Mutating a minibinder against phosphoglycerate mutase

The target is 2,3-bisphosphoglycerate-dependent phosphoglycerate mutase, a glycolytic enzyme, here from Alphaproteobacteria. The site is built mostly from helices and loops, and it mixes charged side chains, nonpolar patches and exposed backbone.

Target sequence: MTEIALIRHGPTDWNGEHRLQGRTDRPLSAEGCEEVAKWRVPDAYRVFRWVSSPLSRAQQTAEILSLEITQLDPAIIEMDWGAWEGHTRSELEEIYGDEISIRAAKGLDLRPHGGESPRDVRDRVAAWAREIAATGQPTGAVCHQGIIRAALSLATGWSMVGKPPEKMNWASVHIFEADSDGGFAIEALNVPLTENGGNNGT

Starting minibinder, 82 residues: MAKYKKYTLEDIKDIIEYFEDDDSLAGGYQDAGNIAALLAGVFEELMDEEDKKIVKEVRKYLEKKPFAKDYLEKRYKKLLNQ

Here is the predicted structure of the unmutated complex.
């Protein structure tokens, strides 16, 4: 089993506006940069080989965390939300009506027009995890909520219908284990990035 | 269609946090409709005292989650117009 550490990028302006970002390349907001500056990757995981999603928000997060990024890896880029990018959930319901509800109920098989499904994302994350396991090198990645949710689905069998099996804290690193045969399991979720477990890191 | 289901307070809080996060439309969607209907009193005759206590706490929690509150309120109005 090979360890994989996942960190979601810090906040962007579209996070604050509740707009789907996907492949639209939004940088960290000023507030997002200040938030990430309070984060610290535990020493046990800093020593991993680190990669990043090619999107600016992931690269900026890795830079502020002082991680030496060895590769920009397209396998861990955010889900392509296609035509839904730039919209809030409420705007999408106004534009598309009941279609949003019907597609969202499909869980892993939700697909925005011109985009990916979460199943497509999960498939590429699974292939990526097998490649990491084949190297035997513990690897960290700065990536996105869609990637980490896909990893959770791989580890637990969650269909993305109904609530997730585990609550995720996004100011955290999430540790999984992979083998080259496709085994994928949770090692530790919600390992805090904030000093002293975030007891004063508001 | 919204369905009556038993939820814990922690389950509902977790789902609300997913809807407050703008990067997710997957997971929790069916629960959002169920929670909206629960908050609206659609299932009032089916609810026990524990459910009523949970709904009261959820309403307080939603005051801290303006985007989730707005979404659930809009979802509720859509359910009523069926």
């Amino acid at each position: 089993m090979t360890e994989i550490a996942l960190i979601r990028h810090g906040p962007t302006d579209w996070n604050g506006e509740h707009r789907l970002q996907g492949r639209t390349d939004r940088p960290l907001s000023a507030e997002g940069c200040e938030e990430v500056a309070k984060w610290r990757v535990p020493d046990a995981y800093r020593v991993f080989r680190w990669v990043s999603s090619p999107l600016s928000r992931a690269q900026q997060t890795a830079e502020i965390l002082s991680l030496e990024i060895t590769q920009l890896d397209p396998a861990i880029i955010e889900m392509d939300w296609g035509a839904w990018e730039g919209h809030t959930r409420s705007e999408l319901e106004e534009i598309y009506g009941d279609e949003i509800s019907i597609r969202a109920a499909k869980g892993l098989d939700l697909r925005p027009h011109g985009g990916e499904s979460p199943r497509d994302v999960r498939d590429r994350v699974a292939a990526w995890a097998r490649e990491i396991a084949a190297t035997g090198q513990p690897t960290g990645a700065v990536c996105h909520q869609g990637i980490i949710r896909a990893a959770l689905s791989l580890a637990t069998g969650w269909s993305m219908v109904g609530k997730p099996p585990e609550k995720m804290n996004w100011a955290s690193v999430h540790i999984f284990e992979a083998d080259s045969d496709g085994g994928f399991a949770i090692e530790a979720l919600n390992v805090p990035l904030t000093e002293n477990g975030g007891n004063n890191g508001t | 269609m919204a369905k009556y289901k038993k939820y814990t307070l922690e389950d509902i809080k977790d789902i609300i946090e997913y809807f407050e996060d703008d990067d997710s439309l997957a997971g929790g969607y069916q629960d959002a409709g169920n929670i909206a209907a629960l908050l609206a009193g659609v299932f009032e005759e089916l609810m026990d005292e524990e459910d009523k206590k949970i709904v009261k706490e959820v309403r307080k929690y939603l005051e801290k989650k303006p985007f989730a509150k707005d979404y659930l309120e809009k979802r509720y109005k859509k359910l009523l117009n069926q």

Every statement about binding comes from a prediction of the interface, so structures and outcomes alike are computed rather than measured. Each variant mutates the binder and is compared with the working design, the best one so far.

1. Is Asp23Lys expected to raise or lower affinity? It is expected to lower it sharply. Asp23, in the loop after the binder's first helix, rests against target Gln145, and with lysine there the binder cannot be placed reliably. A longer, positive side chain may be unwelcome so near target Arg8. The working design keeps Asp23.

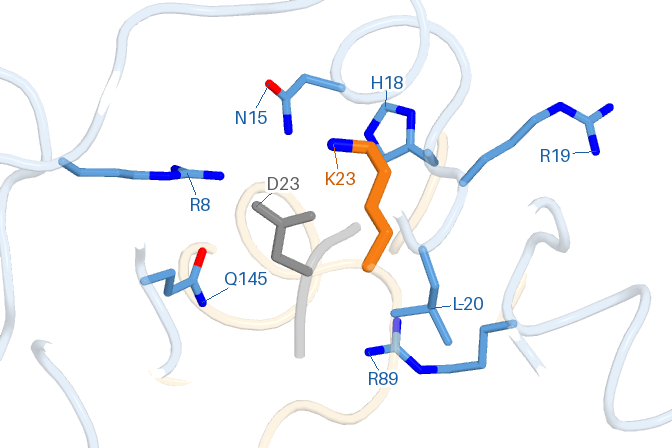
Asp23Lys is laid onto the earlier pose near target Arg8, Asn15 and Gln145, with the old side chain gray, the new one orange and target residues blue. Only one of the repeated predictions is pictured each time, with dashes for its possible hydrogen bonds; only those that persist from model to model count as bonds in the text.

2. Does Tyr18Asp make the binder stickier? No, it is predicted to be about equally sticky. Tyr18, in the binder's first helix, lies against target Arg149 and Pro164, whereas aspartate finds no lasting partner. The binder loop also loses backbone hydrogen bonds to target Arg149 and Met160, while binder Tyr29 gains contact with target Arg89. The ring at position 18 seems dispensable, but the mutation is not kept.

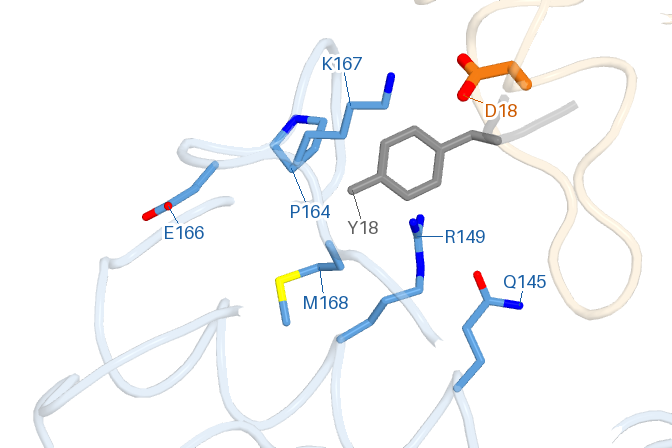
Tyr18Asp is shown with target Arg149, Pro164 and Lys167.

3. Does binding survive Asp23Gly intact? No, predicted binding weakens. Glycine removes the side chain from a loop residue that meets target Gln145, and no dependable pose emerges. Since lysine also does poorly, aspartate itself probably contributes, through its charge or by steadying the loop. Asp23 stays.

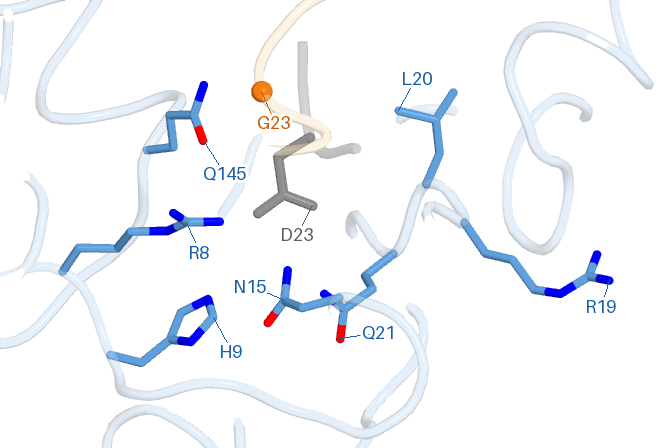
Asp23Gly is overlaid on the earlier pose beside target Arg8, Asn15 and Gln145.

4. What follows from combining Asp11Asn, Phe67Leu and Tyr71Trp? Computed binding is reduced. In the working design, Asp11 of the first helix forms a salt bridge with target Lys163. In the fifth helix, Phe67 touches target His18, while Tyr71 lies against target Arg89 and hydrogen-bonds to target Glu93. The variant's placement is uncertain. Losing the charge, the phenyl ring or the hydroxyl could each matter, and all three mutations are set aside.

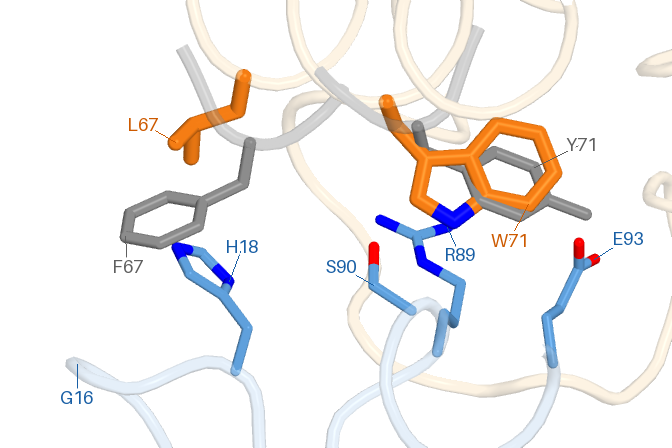
Tyr71Trp and Phe67Leu appear with target His18, Arg89 and Glu93.

5. What is the binding verdict on Phe67Asn? No real change is predicted. Asparagine in the fifth helix preserves the contact with target His18 and adds a hydrogen bond to it. A polar interaction may therefore make up for the lost aromatic surface. The working design retains phenylalanine.

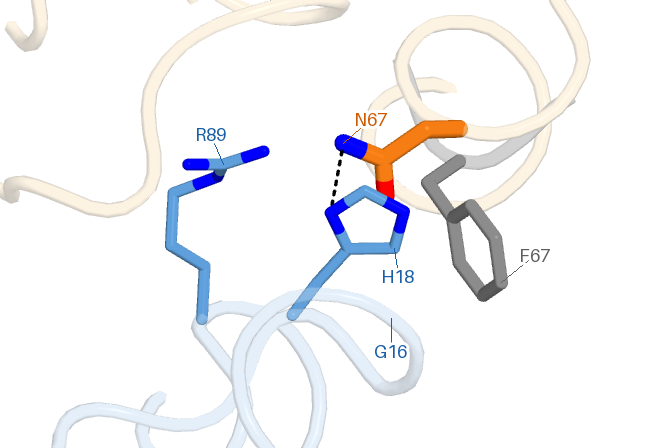
Phe67Asn is shown beside target Gly16, His18 and Arg89.

6. Is Ile15Arg expected to enhance or reduce affinity? It is expected to do neither. Ile15, in the first helix, leans on target Lys163. Arginine makes no steady contact, and binder Phe19 also loses touch with target Arg89. These contacts appear to count for little here, and isoleucine stays.

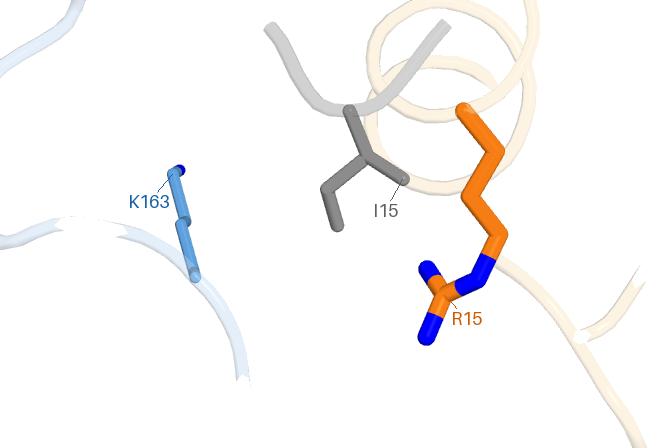
Ile15Arg is shown with target Lys163.

7. Does Tyr18Lys make the binder stickier? No, it is predicted to be far less sticky. The ring that meets target Arg149 and Pro164 is gone, and the complex has no trustworthy arrangement. Because aspartate is tolerated here, the likelier problem is a positive charge near target Arg149 and Lys167. The variant is dropped.

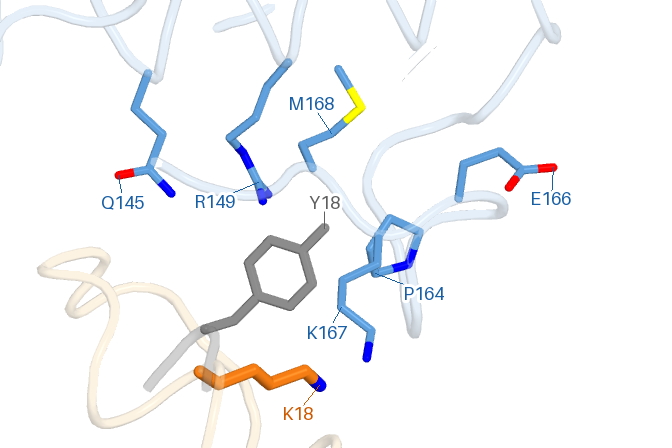
Tyr18Lys appears among target Arg149, Pro164 and Lys167.

8. Does binding come through Asp31Lys intact? No, it weakens in the prediction. Asp31, in the binder's second helix, hydrogen-bonds to the backbone of target Lys163. Lysine cannot accept such a bond and brings like charges together, which may explain why the variant has no clear pose. Asp31 is retained.

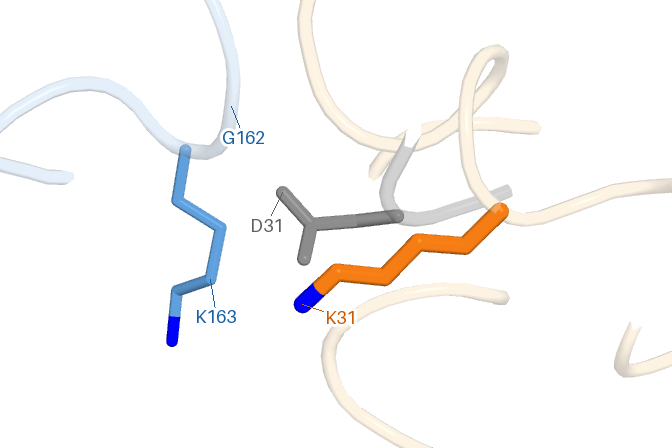
Asp31Lys is shown beside target Gly162 and Lys163.

9. What is the consequence of Tyr29Arg? Modelled binding is reduced. Tyr29, in the second helix, sits against target Ser101 and Ala104 and hydrogen-bonds to that serine. Flexible, charged arginine may cover this patch less well than a flat ring, although the variant's pose is too uncertain to show it. Tyrosine stays.

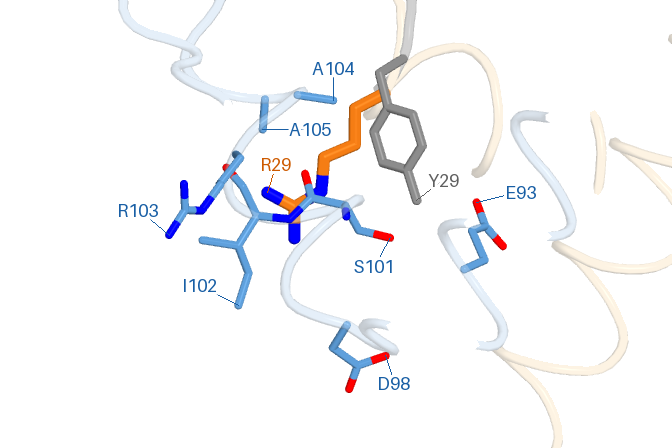
Tyr29Arg is laid onto the earlier pose near target Glu93, Ser101 and Ala104.

10. What is the verdict on Glu10Phe, Tyr29Phe and Asp31Pro together? It is unfavorable, with much weaker predicted binding and no reliable pose. Glu10, in the first helix, has no steady target contact to lose. Phe29 lacks the hydroxyl for bonding to target Ser101, and Pro31 lacks the carboxylate for the backbone of target Lys163. Proline might also distort the second helix. These effects cannot be separated, and none of the mutations is kept.

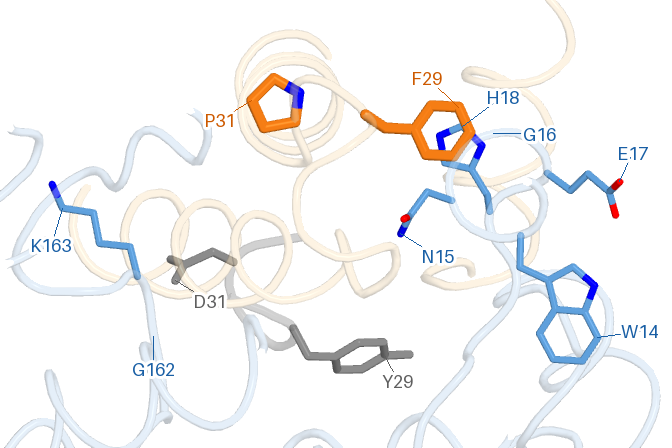
Tyr29Phe and Asp31Pro are overlaid on the earlier pose, with target His18, Gly162 and Lys163 drawn.

11. Is Asp22Ser expected to raise or lower affinity? It is expected to raise it. In the binder loop, serine preserves aspartate's hydrogen bond to target Asn15 and its contact with target His18, and now also touches target Arg19. Nearby, the backbone of binder Asp21 gains a hydrogen bond to target Arg89, and binder Asp23 gains one to target Gln21. A small, neutral residue may help this acidic stretch settle. This variant becomes the working design.

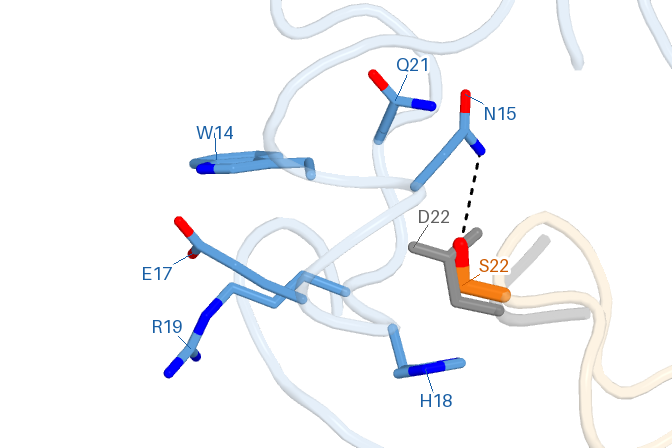
Asp22Ser is shown with target Asn15, His18 and Arg19.

12. Do Glu17Asp, Tyr18Val and Gly33Leu make the binder stickier? Yes, it is predicted to be stickier. In the first helix, Asp17 maintains the salt bridge to target Lys167. Tyr18 by now only grazes target Arg89 and Arg149, whereas valine nestles against target Pro164. Leu33 has no steady target contact but could stabilize the second helix. Binder Gly28 and Lys74 gain hydrogen bonds to target Val161 and Ser90, respectively, while some other contacts lapse. No single mutation can take the credit, and all three enter the working design.

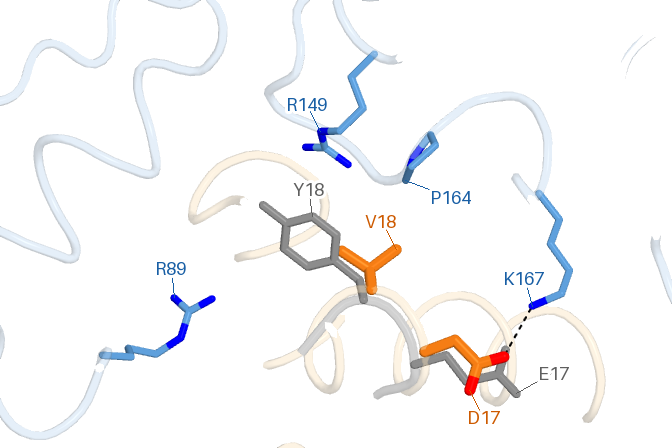
Tyr18Val and Glu17Asp appear with target Arg149, Pro164 and Lys167.

13. Does binding survive Ala26Glu, Phe67Val and Lys78Asp intact? No, it is predicted to weaken greatly. In the loop, Glu26 trades alanine's backbone hydrogen bond to target Arg149 for a salt bridge, and binder Gly28 loses its backbone bonds to target Val161 and Gly162. In the fifth helix, Val67 still touches target His18, but Asp78 replaces a salt bridge to target Asp98 with a like-charge encounter. Loop displacement and repulsion are both plausible causes. The working design is unchanged.

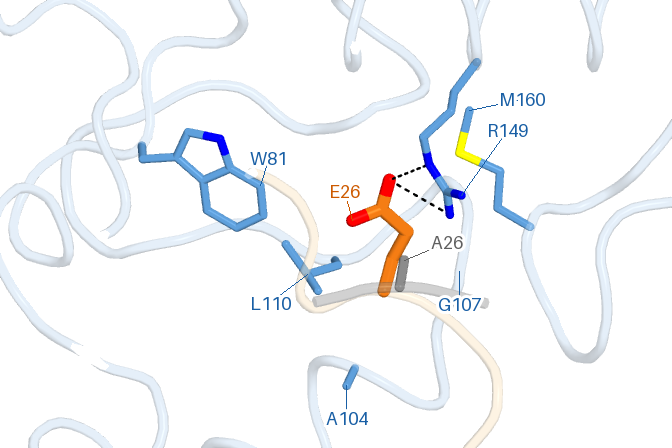
Ala26Glu is shown among target Gly107, Arg149 and Met160.

14. What does Glu20His do to binding? Predicted binding is reduced. At the end of the first helix, histidine keeps the backbone hydrogen bond to target His18 and also leans against that residue, while binder Tyr71 gains a hydrogen bond to target Glu93. The contacts do not explain the decline. Glu20 stays.

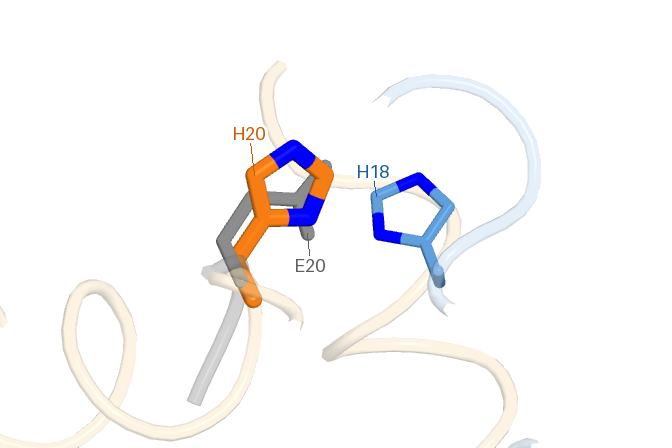
Glu20His is shown beside target His18.

15. What is the binding verdict on Ala32Ile? It is favorable, with stronger binding predicted. Neither residue at this second-helix position holds a contact with the target, so the effect is probably indirect, perhaps through firmer packing within the binder. Binder Val18 gains contact with target Lys167, and binder Asp21 and Asp23 gain backbone hydrogen bonds to target Gln145, although Asp21 gives up a salt bridge to target Arg8. Ile32 joins the working design.

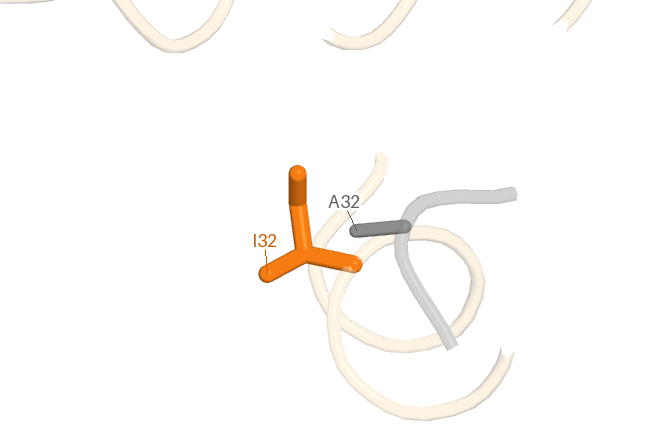
Ala32Ile is shown with no target residue close enough to draw.

16. Is Gly28Met expected to enhance or reduce affinity? It is expected to reduce it severely. In the binder loop, Gly28 hydrogen-bonds backbone to backbone with target Val161 and Gly162. Methionine loses these bonds and instead lies along target Gly162, Lys163 and Pro164. Glycine's small size and conformational freedom probably allow a close pairing that added packing cannot replace. Gly28 is retained.

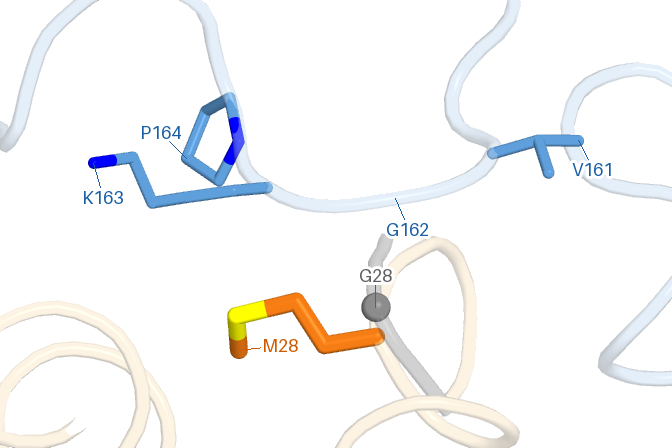
Gly28Met appears with target Val161, Gly162, Lys163 and Pro164.

17. Does Leu25Phe make the binder stickier? No, it is predicted to be less sticky. Leu25 reaches from the loop to target Trp81, Trp84 and Arg89. Phenylalanine picks up target Leu20 and Leu92 but loses Trp81, suggesting that the pocket suits a branched side chain better than a larger, flat ring. Leucine stays.

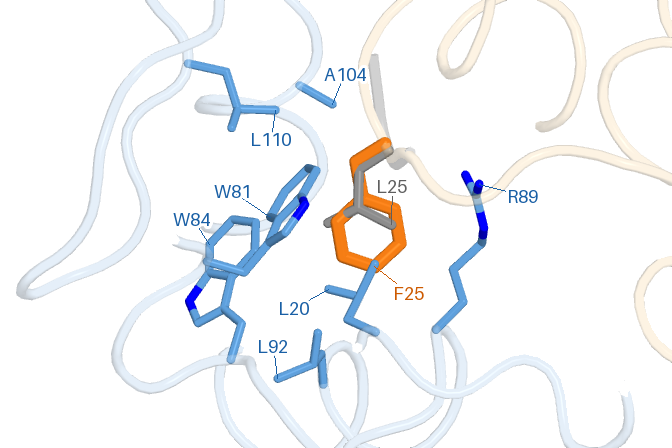
Leu25Phe is shown among target Leu20, Trp81, Trp84 and Leu92.

The best design overall comes from variant 15 and carries Glu17Asp, Tyr18Val, Asp22Ser, Ala32Ile and Gly33Leu. It is predicted to bind far better than the start, and its interface is modelled with confidence.

Final sequence: MAKYKKYTLEDIKDIIDVFEDSDSLAGGYQDILNIAALLAGVFEELMDEEDKKIVKEVRKYLEKKPFAKDYLEKRYKKLLNQ

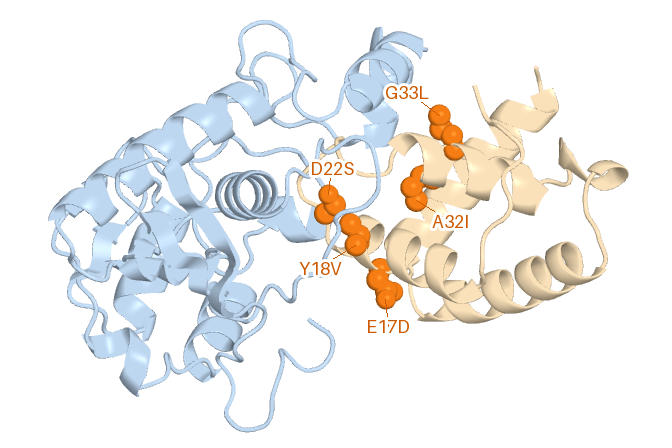
The whole final complex has the target in pale blue, the binder in pale orange and the side chains that differ from the start as orange spheres.

What does this target want from a binder? The predictions favor a closely fitted loop. Binder Ser22 is small and neutral, and Asp23 meets target Arg8, Asn15 and Gln145 in the final model, despite lying near target Glu78. Leu25 supplies a branched, nonpolar side chain for the target's tryptophan pocket. Binder Ala26, Gly27 and Gly28 offer their backbone to target Arg149 and the target stretch from Met160 to Gly162.

Around that loop, the predictions favor keeping binder Glu20, Tyr29 and Asp31, with isoleucine at position 32. Asp17, Val18 and Leu33 are supported as a group. Tyr71 and Lys78 face acidic target residues, though neither is tested alone, and positions 15 and 67 tolerate some change. The predictions argue against lysine at binder positions 18, 23 and 31, arginine at 29, glycine at 23, and added bulk at 25 or, especially, 28.